# Sequence changes in a nanobody against a Mycolicibacterium SprT-like domain-containing protein

Target, the SprT-like domain-containing protein: MDPIEFAPFAQELIDEFLPGRGWRFRYDVEPERGGCCRYRDRTITMSRWLVTMWTDEAILDLLLHEIAHAIGREQHLVPPGSAAHGIEWRLLARSIGSRGQRWHYYPGLSDRWPGSEYRW

Starting nanobody, numbered sequentially: QVQLQESGGGLVQAGDSLRLSCAASGRTSSKLAMGWFRQAPGKEREFVAASGRDTYYADSVKGRFTISRNNAKNTVYLQMNSLKPEDTAVYYCVAIYDTGGDLDPSPAFYPYWGQGTQVTVSS

A model of the two together, with the target as the first chain:
């Protein structure tokens, strides 16, 4: 997907699932990380390289994965410091359309990014 | 944001055909997998069909119902042929973001639901 078109798309998904909580989408400058959910400043990031290289389904799955982390924190469904990709997170991620996988492995270009991360 | 609007329900005779439509609206609606559930009076919601990467049908409707999609209009259709009185129900359009995974027949899998359209098949 075009990074210019994806950013407002990503923000609209964030606003849909996290209304009124101040969550923002940003492109990450870190080329080796697929995505990140930063709780401290309520920011979801994704690599702009992956947005151009991966299929639309893969980048949507990664975005929903990071949104599920944010929901889990905001609704106190996944305690801080516990297993970030445990059963509570996985059920939540699947309920919004993510595959609920800890690691995002997609054939080809995804070999460089073994999965998404979240940051405290 | 995402909203689903069904249309095309009504009263028909057994053996008739009917076509339901569901339009999805919102910036992100082009990324939805869409489908149909139904609920007869006094019964639980039952999966009917879904269209994402693949197409899925409940066994009770296979060969009689066909799901199709116009991506330019973000609209899903349910063509219902050879209707029976037991097809009488409220039909709900459903949706979930399509990440290429399998579509689960459980109602809990779908975050988006339309308001429903009544289909009544008289004997």
């Amino acid at each position: 997907m075009d990074p210019i078109e994806f950013a407002p798309f990503a923000q609209e998904l964030i606003d849909e699932f996290l209304p009124g909580r101040g969550w923002r989408f940003r492109y990450d400058v870190e080329p080796e990380r697929g995505g990140c959910c930063r709780y401290r400043d309520r920011t979801i990031t994704m690599s702009r390289w992956l947005v151009t290289m991966w299929t639309d389904e893969a980048i949507l799955d990664l975005l929903l994965h990071e949104i599920a982390h944010a929901i889990g924190r905001e609704q106190h469904l996944v305690p801080p410091g516990s297993a970030a990709h445990g059963i509570e997170w996985r059920l939540l991620a699947r309920s919004i359309g993510s595959r609920g996988q800890r690691w995002h492995y997609y054939p080809g270009l995804s070999d460089r990014w073994p999965g998404s991360e979240y940051r405290w | 944001q995402v909203q689903l609007q069904e249309s095309g329900g009504g009263l028909v005779q057994a053996g008739d055909s009917l076509r339901l439509s569901c339009a999805a609206s919102g910036r992100t609606s082009s990324k939805l997998a869409m489908g149909w559930f139904r609920q007869a009076p006094g019964k639980e919601r039952e999966f009917v069909a879904a269209s994402g990467r693949d197409t899925y049908y409940a066994d009770s409707v296979k060969g009689r119902f066909t799901i199709s999609r116009n991506n330019a209009k973000n609209t899903v259709y349910l063509q219902m042929n050879s209707l029976k009185p037991e097809d009488t129900a409220v039909y709900y359009c459903v949706a979930i973001y399509d990440t290429g995974g399998d579509l689960d027949p459980s109602p809990a899998f779908y975050p988006y639901w339309g308001q429903g359209t009544q289909v009544t098949v008289s004997s």

All structures and binding effects described here were computed rather than measured.

## R27L and D98T

For this binder, R27L with D98T was predicted to hinder binding severely. Binder Arg27, in CDR1, had touched target Pro8 and formed a salt bridge with Glu12, which leucine cannot do. Binder Asp98, in CDR3, had lain near the like-charged target Glu57. The mutant could not be placed reliably, leaving the cause uncertain. The starting nanobody remained the template, the best design so far on which each mutant was built.

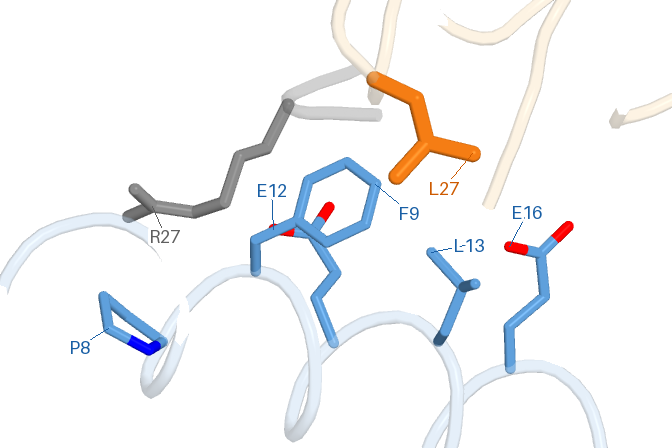
R27L laid onto the earlier pose near target Pro8, Phe9, Glu12, Leu13 and Glu16, with the old side chain gray, the new orange and target residues blue. These views use one predicted model apiece and draw its polar contacts as dashes; a bond that most other predictions lack is treated as absent in the text.

## D104Q and Y112T

Applied to the template, D104Q and Y112T were predicted to be highly detrimental. In CDR3, Asp104 had grazed target Arg94, and Tyr112 had rested against target Glu16. Losing the charge or the ring may have mattered, but no dependable complex emerged.

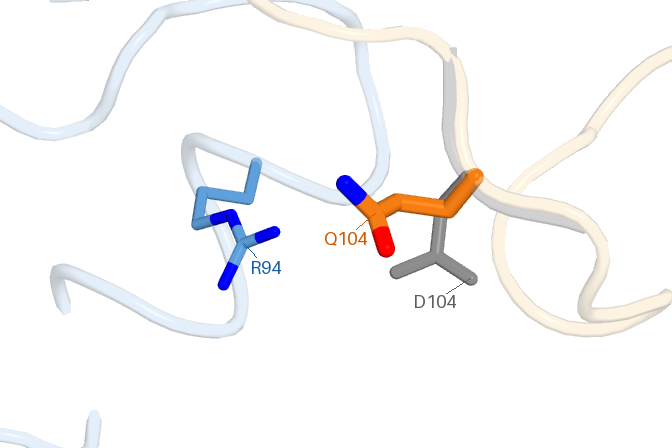
D104Q laid onto the earlier pose, beside target Arg94.

## T28F and D98N

The T28F and D98N mutant showed enhanced predicted binding and became the template. Binder Thr28 had contacted target Phe9, Glu12 and Leu13, whereas the larger phenylalanine lay against Met1, Glu5 and Phe9. Binder Asn98 met target Glu57 without aspartate's negative charge. Aromatic packing, relief of repulsion or both could explain the gain.

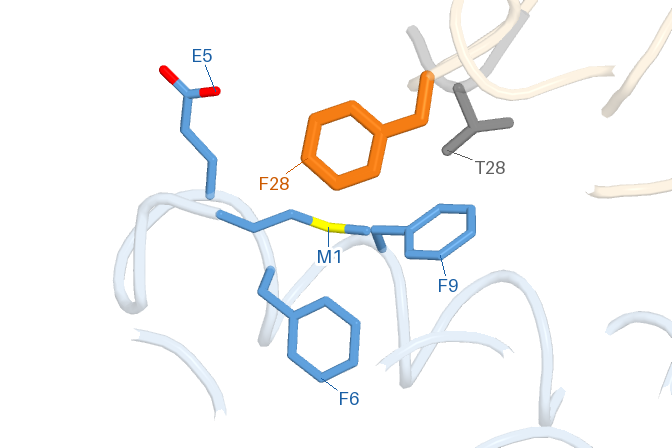
T28F with target Met1, Glu5, Phe6 and Phe9, the old binder laid onto the new pose.

## S29A

With S29A, the binder's modelled hold on the target loosened. Neither residue at this CDR1 position made a lasting target contact. Among other rearrangements, binder Phe28 left target Glu5 and binder Arg27 left target Phe9, so the serine hydroxyl may have supported the loop's shape.

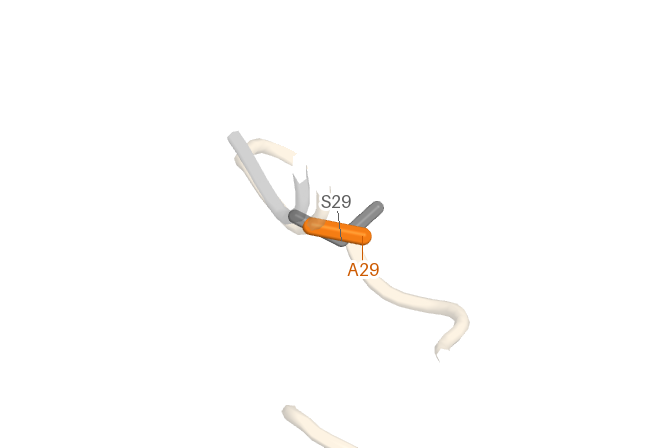
S29A, with no target residue near enough to draw.

## T99I and Y112L

T99I with Y112L greatly hindered predicted binding. In CDR3, Thr99 had packed against target Leu60 and Asp61 and hydrogen-bonded to the Gly97 backbone. Isoleucine also reached target Glu57 and Arg99, but bonded to Gly97 through its own backbone. Binder Leu112 lost tyrosine's packing and hydrogen bond with target Glu16, and the nanobody shifted. Either missing hydroxyl could have contributed.

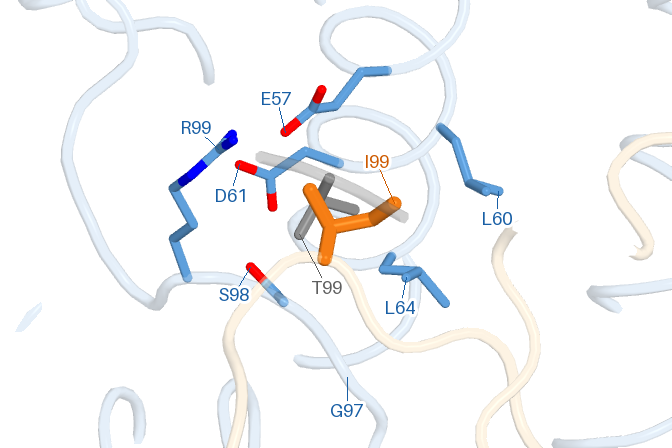
T99I among target Glu57, Leu60, Asp61, Leu64, Gly97, Ser98 and Arg99.

## T99V

Applied alone, T99V was predicted to be detrimental to binding. Valine resembles threonine in shape, with a methyl replacing the hydroxyl. It kept the contacts with target Leu60 and Asp61 and bonded backbone to backbone with Gly97, while the salt bridges to target Glu12 and Asp56 disappeared. This partly polar site appeared to prefer the hydroxyl.

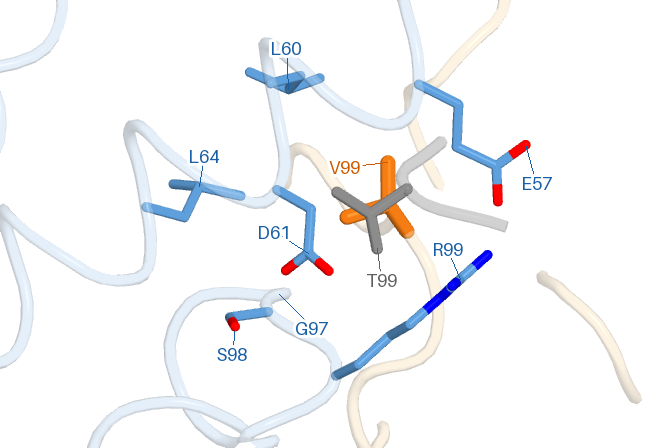
T99V among target Glu57, Leu60, Asp61, Leu64, Gly97, Ser98 and Arg99.

## I96D and G100Y

The I96D and G100Y mutant showed sharply diminished computed binding. In CDR3, Ile96 had rested on target Gly97, and Gly100 had only brushed target Glu57 and Arg99. No trustworthy arrangement was found for the mutant. Added negative charge near an acidic surface, or a bulky ring replacing flexible glycine, might have been responsible.

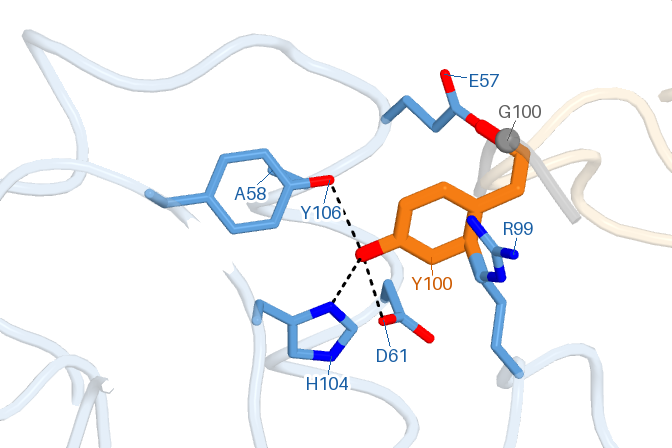
G100Y with target Glu57, Ala58, Asp61, Arg99, His104 and Tyr106.

## R27K

With R27K, the predicted hold loosened. Binder Arg27 had packed against target Phe9 and formed a salt bridge with Glu12, whereas lysine merely skimmed Pro8 and Glu12. Since the charge was conserved, the site probably depended on the reach and broad, flat end of arginine.

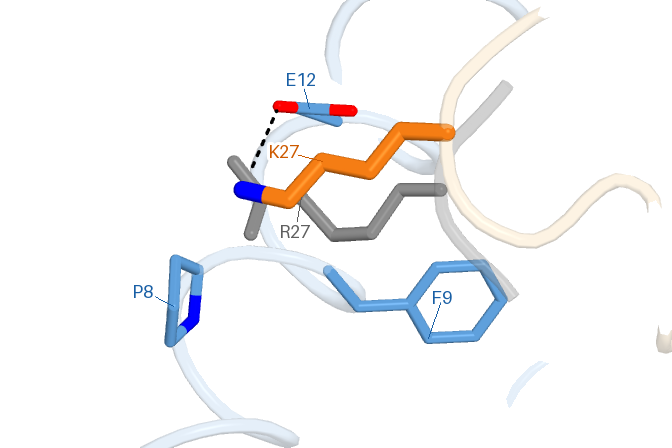
R27K beside target Pro8, Phe9 and Glu12.

## D102R

For this binder, D102R helped predicted binding and was carried forward. Neither residue at this CDR3 position touched the target consistently. Elsewhere, binder Pro111 gained contact with target Phe17, and binder Asn98 left target Glu57. These contacts did not clearly explain the gain, although reversing the charge may have improved longer-range attraction to the acidic site.

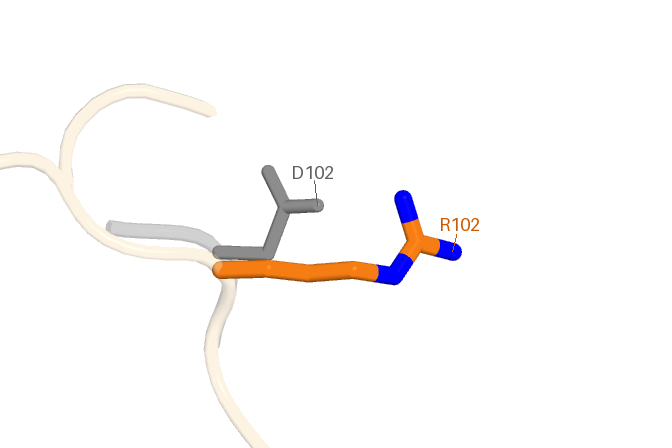
D102R, with no target residue near enough to draw.

## K31V and T99V

Applied to the new template, K31V and T99V were predicted to be strongly detrimental. In CDR1, Val31 still touched target Asp56 and Leu60 but could not replace lysine's salt bridge to Asp56. Binder Val99 again bonded to target Gly97 through its backbone. The nanobody moved, losing its salt bridge to target Arg94. T99V had been unfavorable alone, so the share due to K31V remained uncertain.

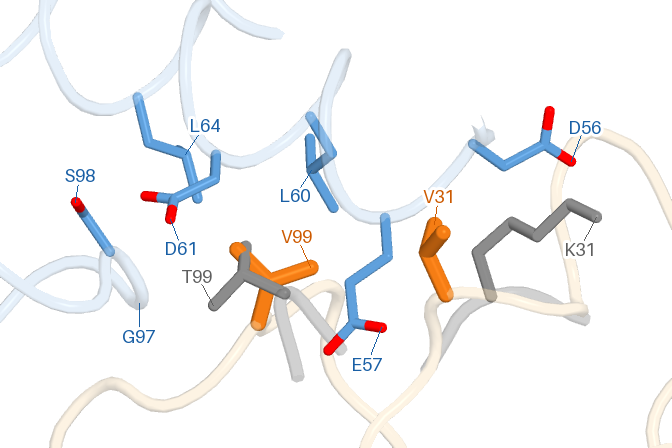
T99V and K31V with target Asp56, Glu57, Leu60, Asp61, Leu64, Gly97 and Ser98.

## I96K

The I96K mutant showed enhanced modelled binding and became the template. Lysine lay against target Gly97 as isoleucine had, and binder Asn98 regained target Glu57. Its hydrocarbon stem plausibly preserved packing while its charge suited the acidic surface, a reading consistent with the loss in the mutant containing I96D.

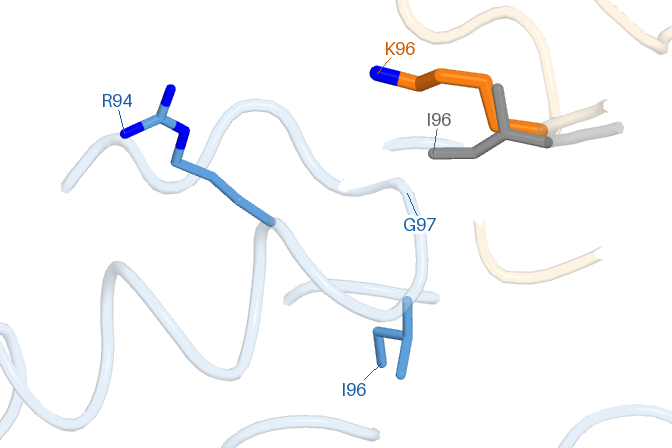
I96K beside target Arg94, Ile96 and Gly97.

## F28A and Y97L

With F28A and Y97L, the computed hold loosened greatly. Binder Ala28 gave up target Met1, Glu5 and Phe9, making only a backbone hydrogen bond to Glu16. In CDR3, Tyr97 had contacted target Phe9 and Leu13, whereas leucine met Leu13, Leu60 and Leu64. Both changes removed a ring from beside target Phe9, a loss the new contacts apparently could not offset.

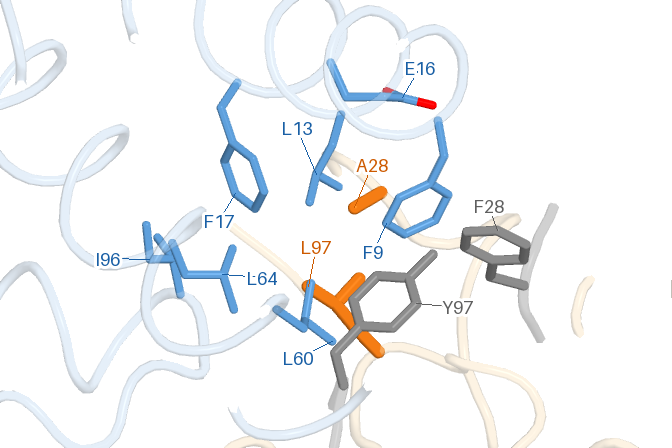
Y97L and F28A with target Phe9, Leu13, Glu16, Phe17, Leu60, Leu64 and Ile96.

## T99N and P111Q

T99N with P111Q was predicted to hinder binding severely. Binder Thr99 had engaged target Leu60, Asp61 and Gly97, while Pro111, also in CDR3, had leaned on target Ile96. The mutant's position was unresolved. Asparagine is polar but lacks threonine's shape, and glutamine lacks proline's rigidity, so either could have unsettled the loop.

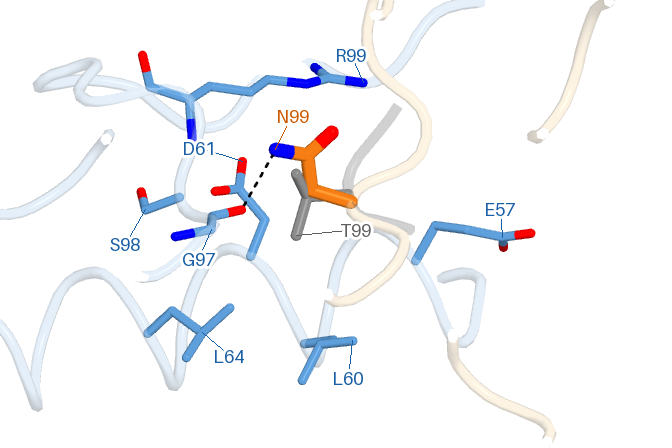
T99N among target Glu57, Leu60, Asp61, Leu64, Gly97, Ser98 and Arg99.

## R53L

Applied to the template, R53L was predicted to be roughly neutral and was not retained. In CDR2, Arg53 had formed a salt bridge with target Glu57, while leucine made no persistent contact. That bridge seemed to contribute little, as can happen when charges interact equally well with water.

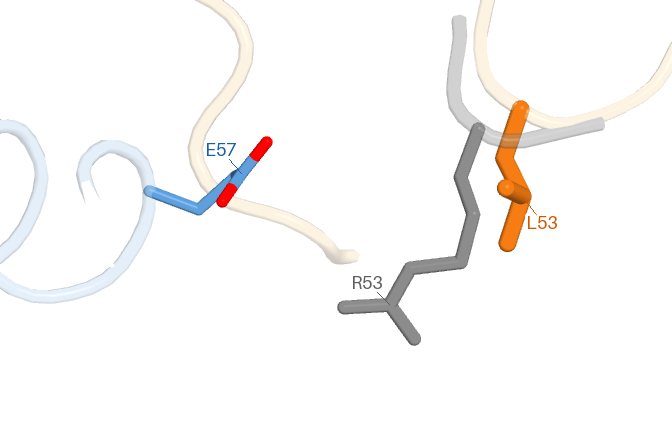
R53L beside target Glu57.

## F28T and D54N

The F28T and D54N mutant showed diminished predicted binding. Restoring binder Thr28 kept target Phe9 but lost Met1 and Glu5. Position 54, in CDR2, had no stable contact before or after, making the missing ring the likelier, though unproven, cause.

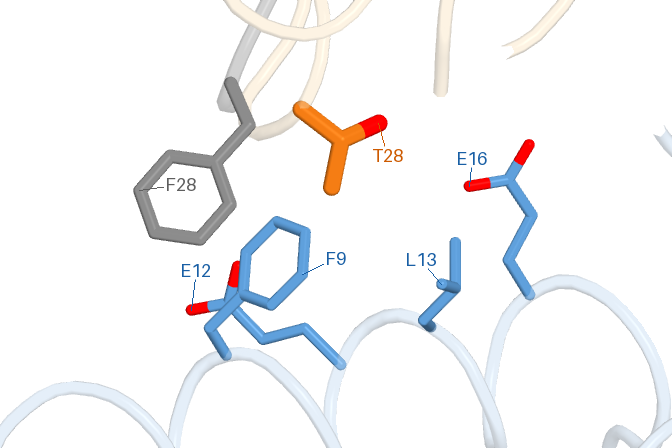
F28T with target Phe9, Glu12, Leu13 and Glu16, the old binder laid onto the new pose.

## K31A and D104G

With K31A and D104G, the modelled hold became far looser. The salt bridges from binder Lys31 to target Asp56 and from binder Asp104 to target Arg94 vanished. Alanine scarcely reached target Leu60, glycine made no regular contact, and the nanobody shifted, suggesting that one or both bridges had helped orient it.

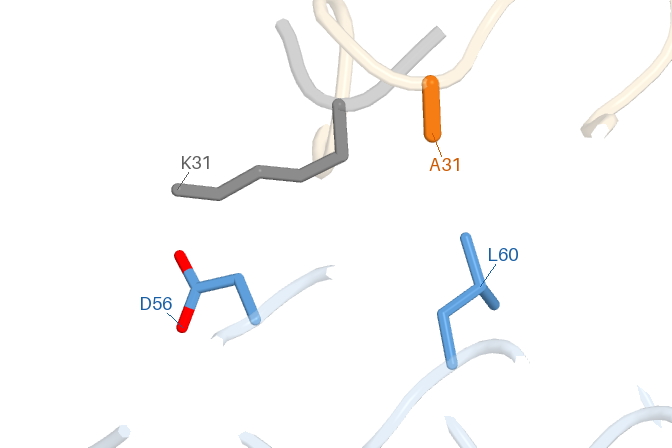
K31A beside target Asp56 and Leu60.

## F28I

For this binder, F28I greatly hindered predicted binding. Isoleucine retained target Phe9 but missed Met1 and Glu5, and binder Arg27 also parted from target Phe9. Hydrophobicity alone therefore seemed insufficient, with phenylalanine's longer, flat side chain better covering the start of the target helix.

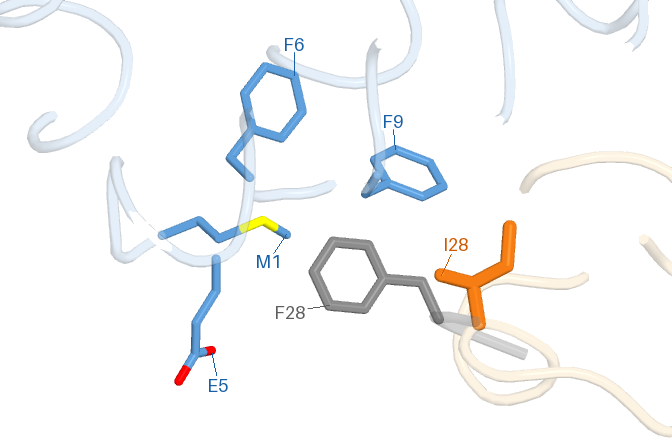
F28I with target Met1, Glu5, Phe6 and Phe9.

## F109I

Applied to the template, F109I was predicted to be about neutral and was not adopted. In CDR3, Phe109 had packed against target Leu91 and Arg94, whereas isoleucine only grazed Arg94, Ser95 and Gly97. New hydrogen bonds, from binder Lys96 to the target Gly97 backbone and from the binder Thr99 backbone to target Arg99, may have compensated.

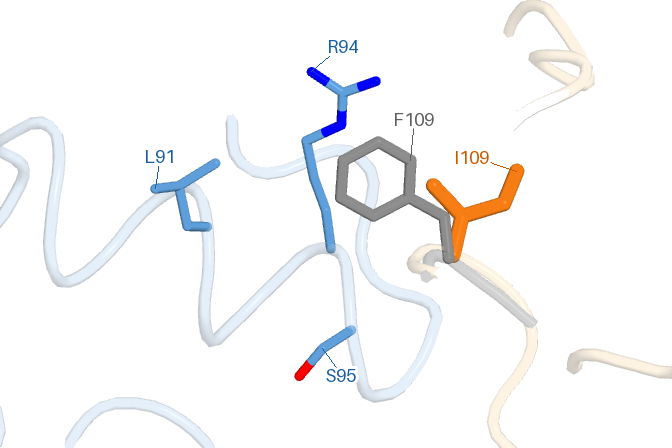
F109I beside target Leu91, Arg94 and Ser95.

## The design with T28F, I96K, D98N and D102R

The best design overall carried these four changes and had a confidently modelled interface, with far better predicted binding than the starting nanobody.

Final sequence: QVQLQESGGGLVQAGDSLRLSCAASGRFSSKLAMGWFRQAPGKEREFVAASGRDTYYADSVKGRFTISRNNAKNTVYLQMNSLKPEDTAVYYCVAKYNTGGRLDPSPAFYPYWGQGTQVTVSS

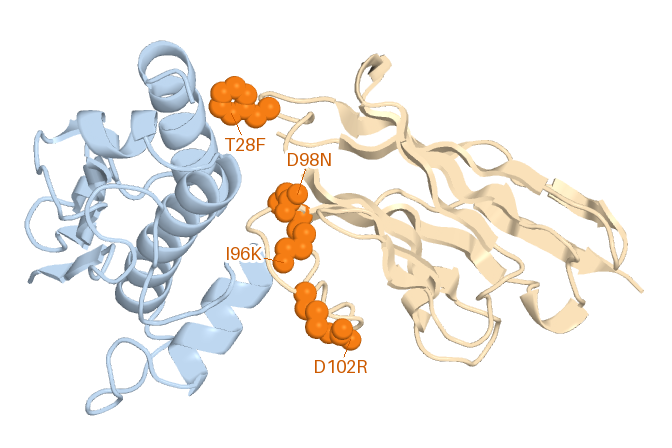
The final complex, with the target pale blue, the binder pale orange and the side chains changed by T28F, I96K, D98N and D102R as orange spheres.

In CDR1, the predictions favored an aromatic ring at position 28 against target Met1, Glu5 and Phe9, arginine at 27 for target Glu12, and serine at 29. In CDR3, they favored threonine at 99, small and hydroxyl-bearing, beside target Leu60, Asp61 and Gly97. Positive charge at binder positions 96 and 102 was preferred even without new direct contacts, and neutral Asn98 may have helped near target Glu57.

Paired changes gave less certain support for keeping binder Lys31 and Asp104 opposite target Asp56 and Arg94, binder Tyr97 and Tyr112 along the target helix bearing Phe9, Leu13 and Glu16, and binder Pro111 against target Ile96. Binder positions 53 and 109 tolerated the aliphatic replacements tried. The predictions argued against shrinking binder residue 28, substituting lysine at 27, making 99 purely hydrophobic, or removing the charges at 31 and 104 together.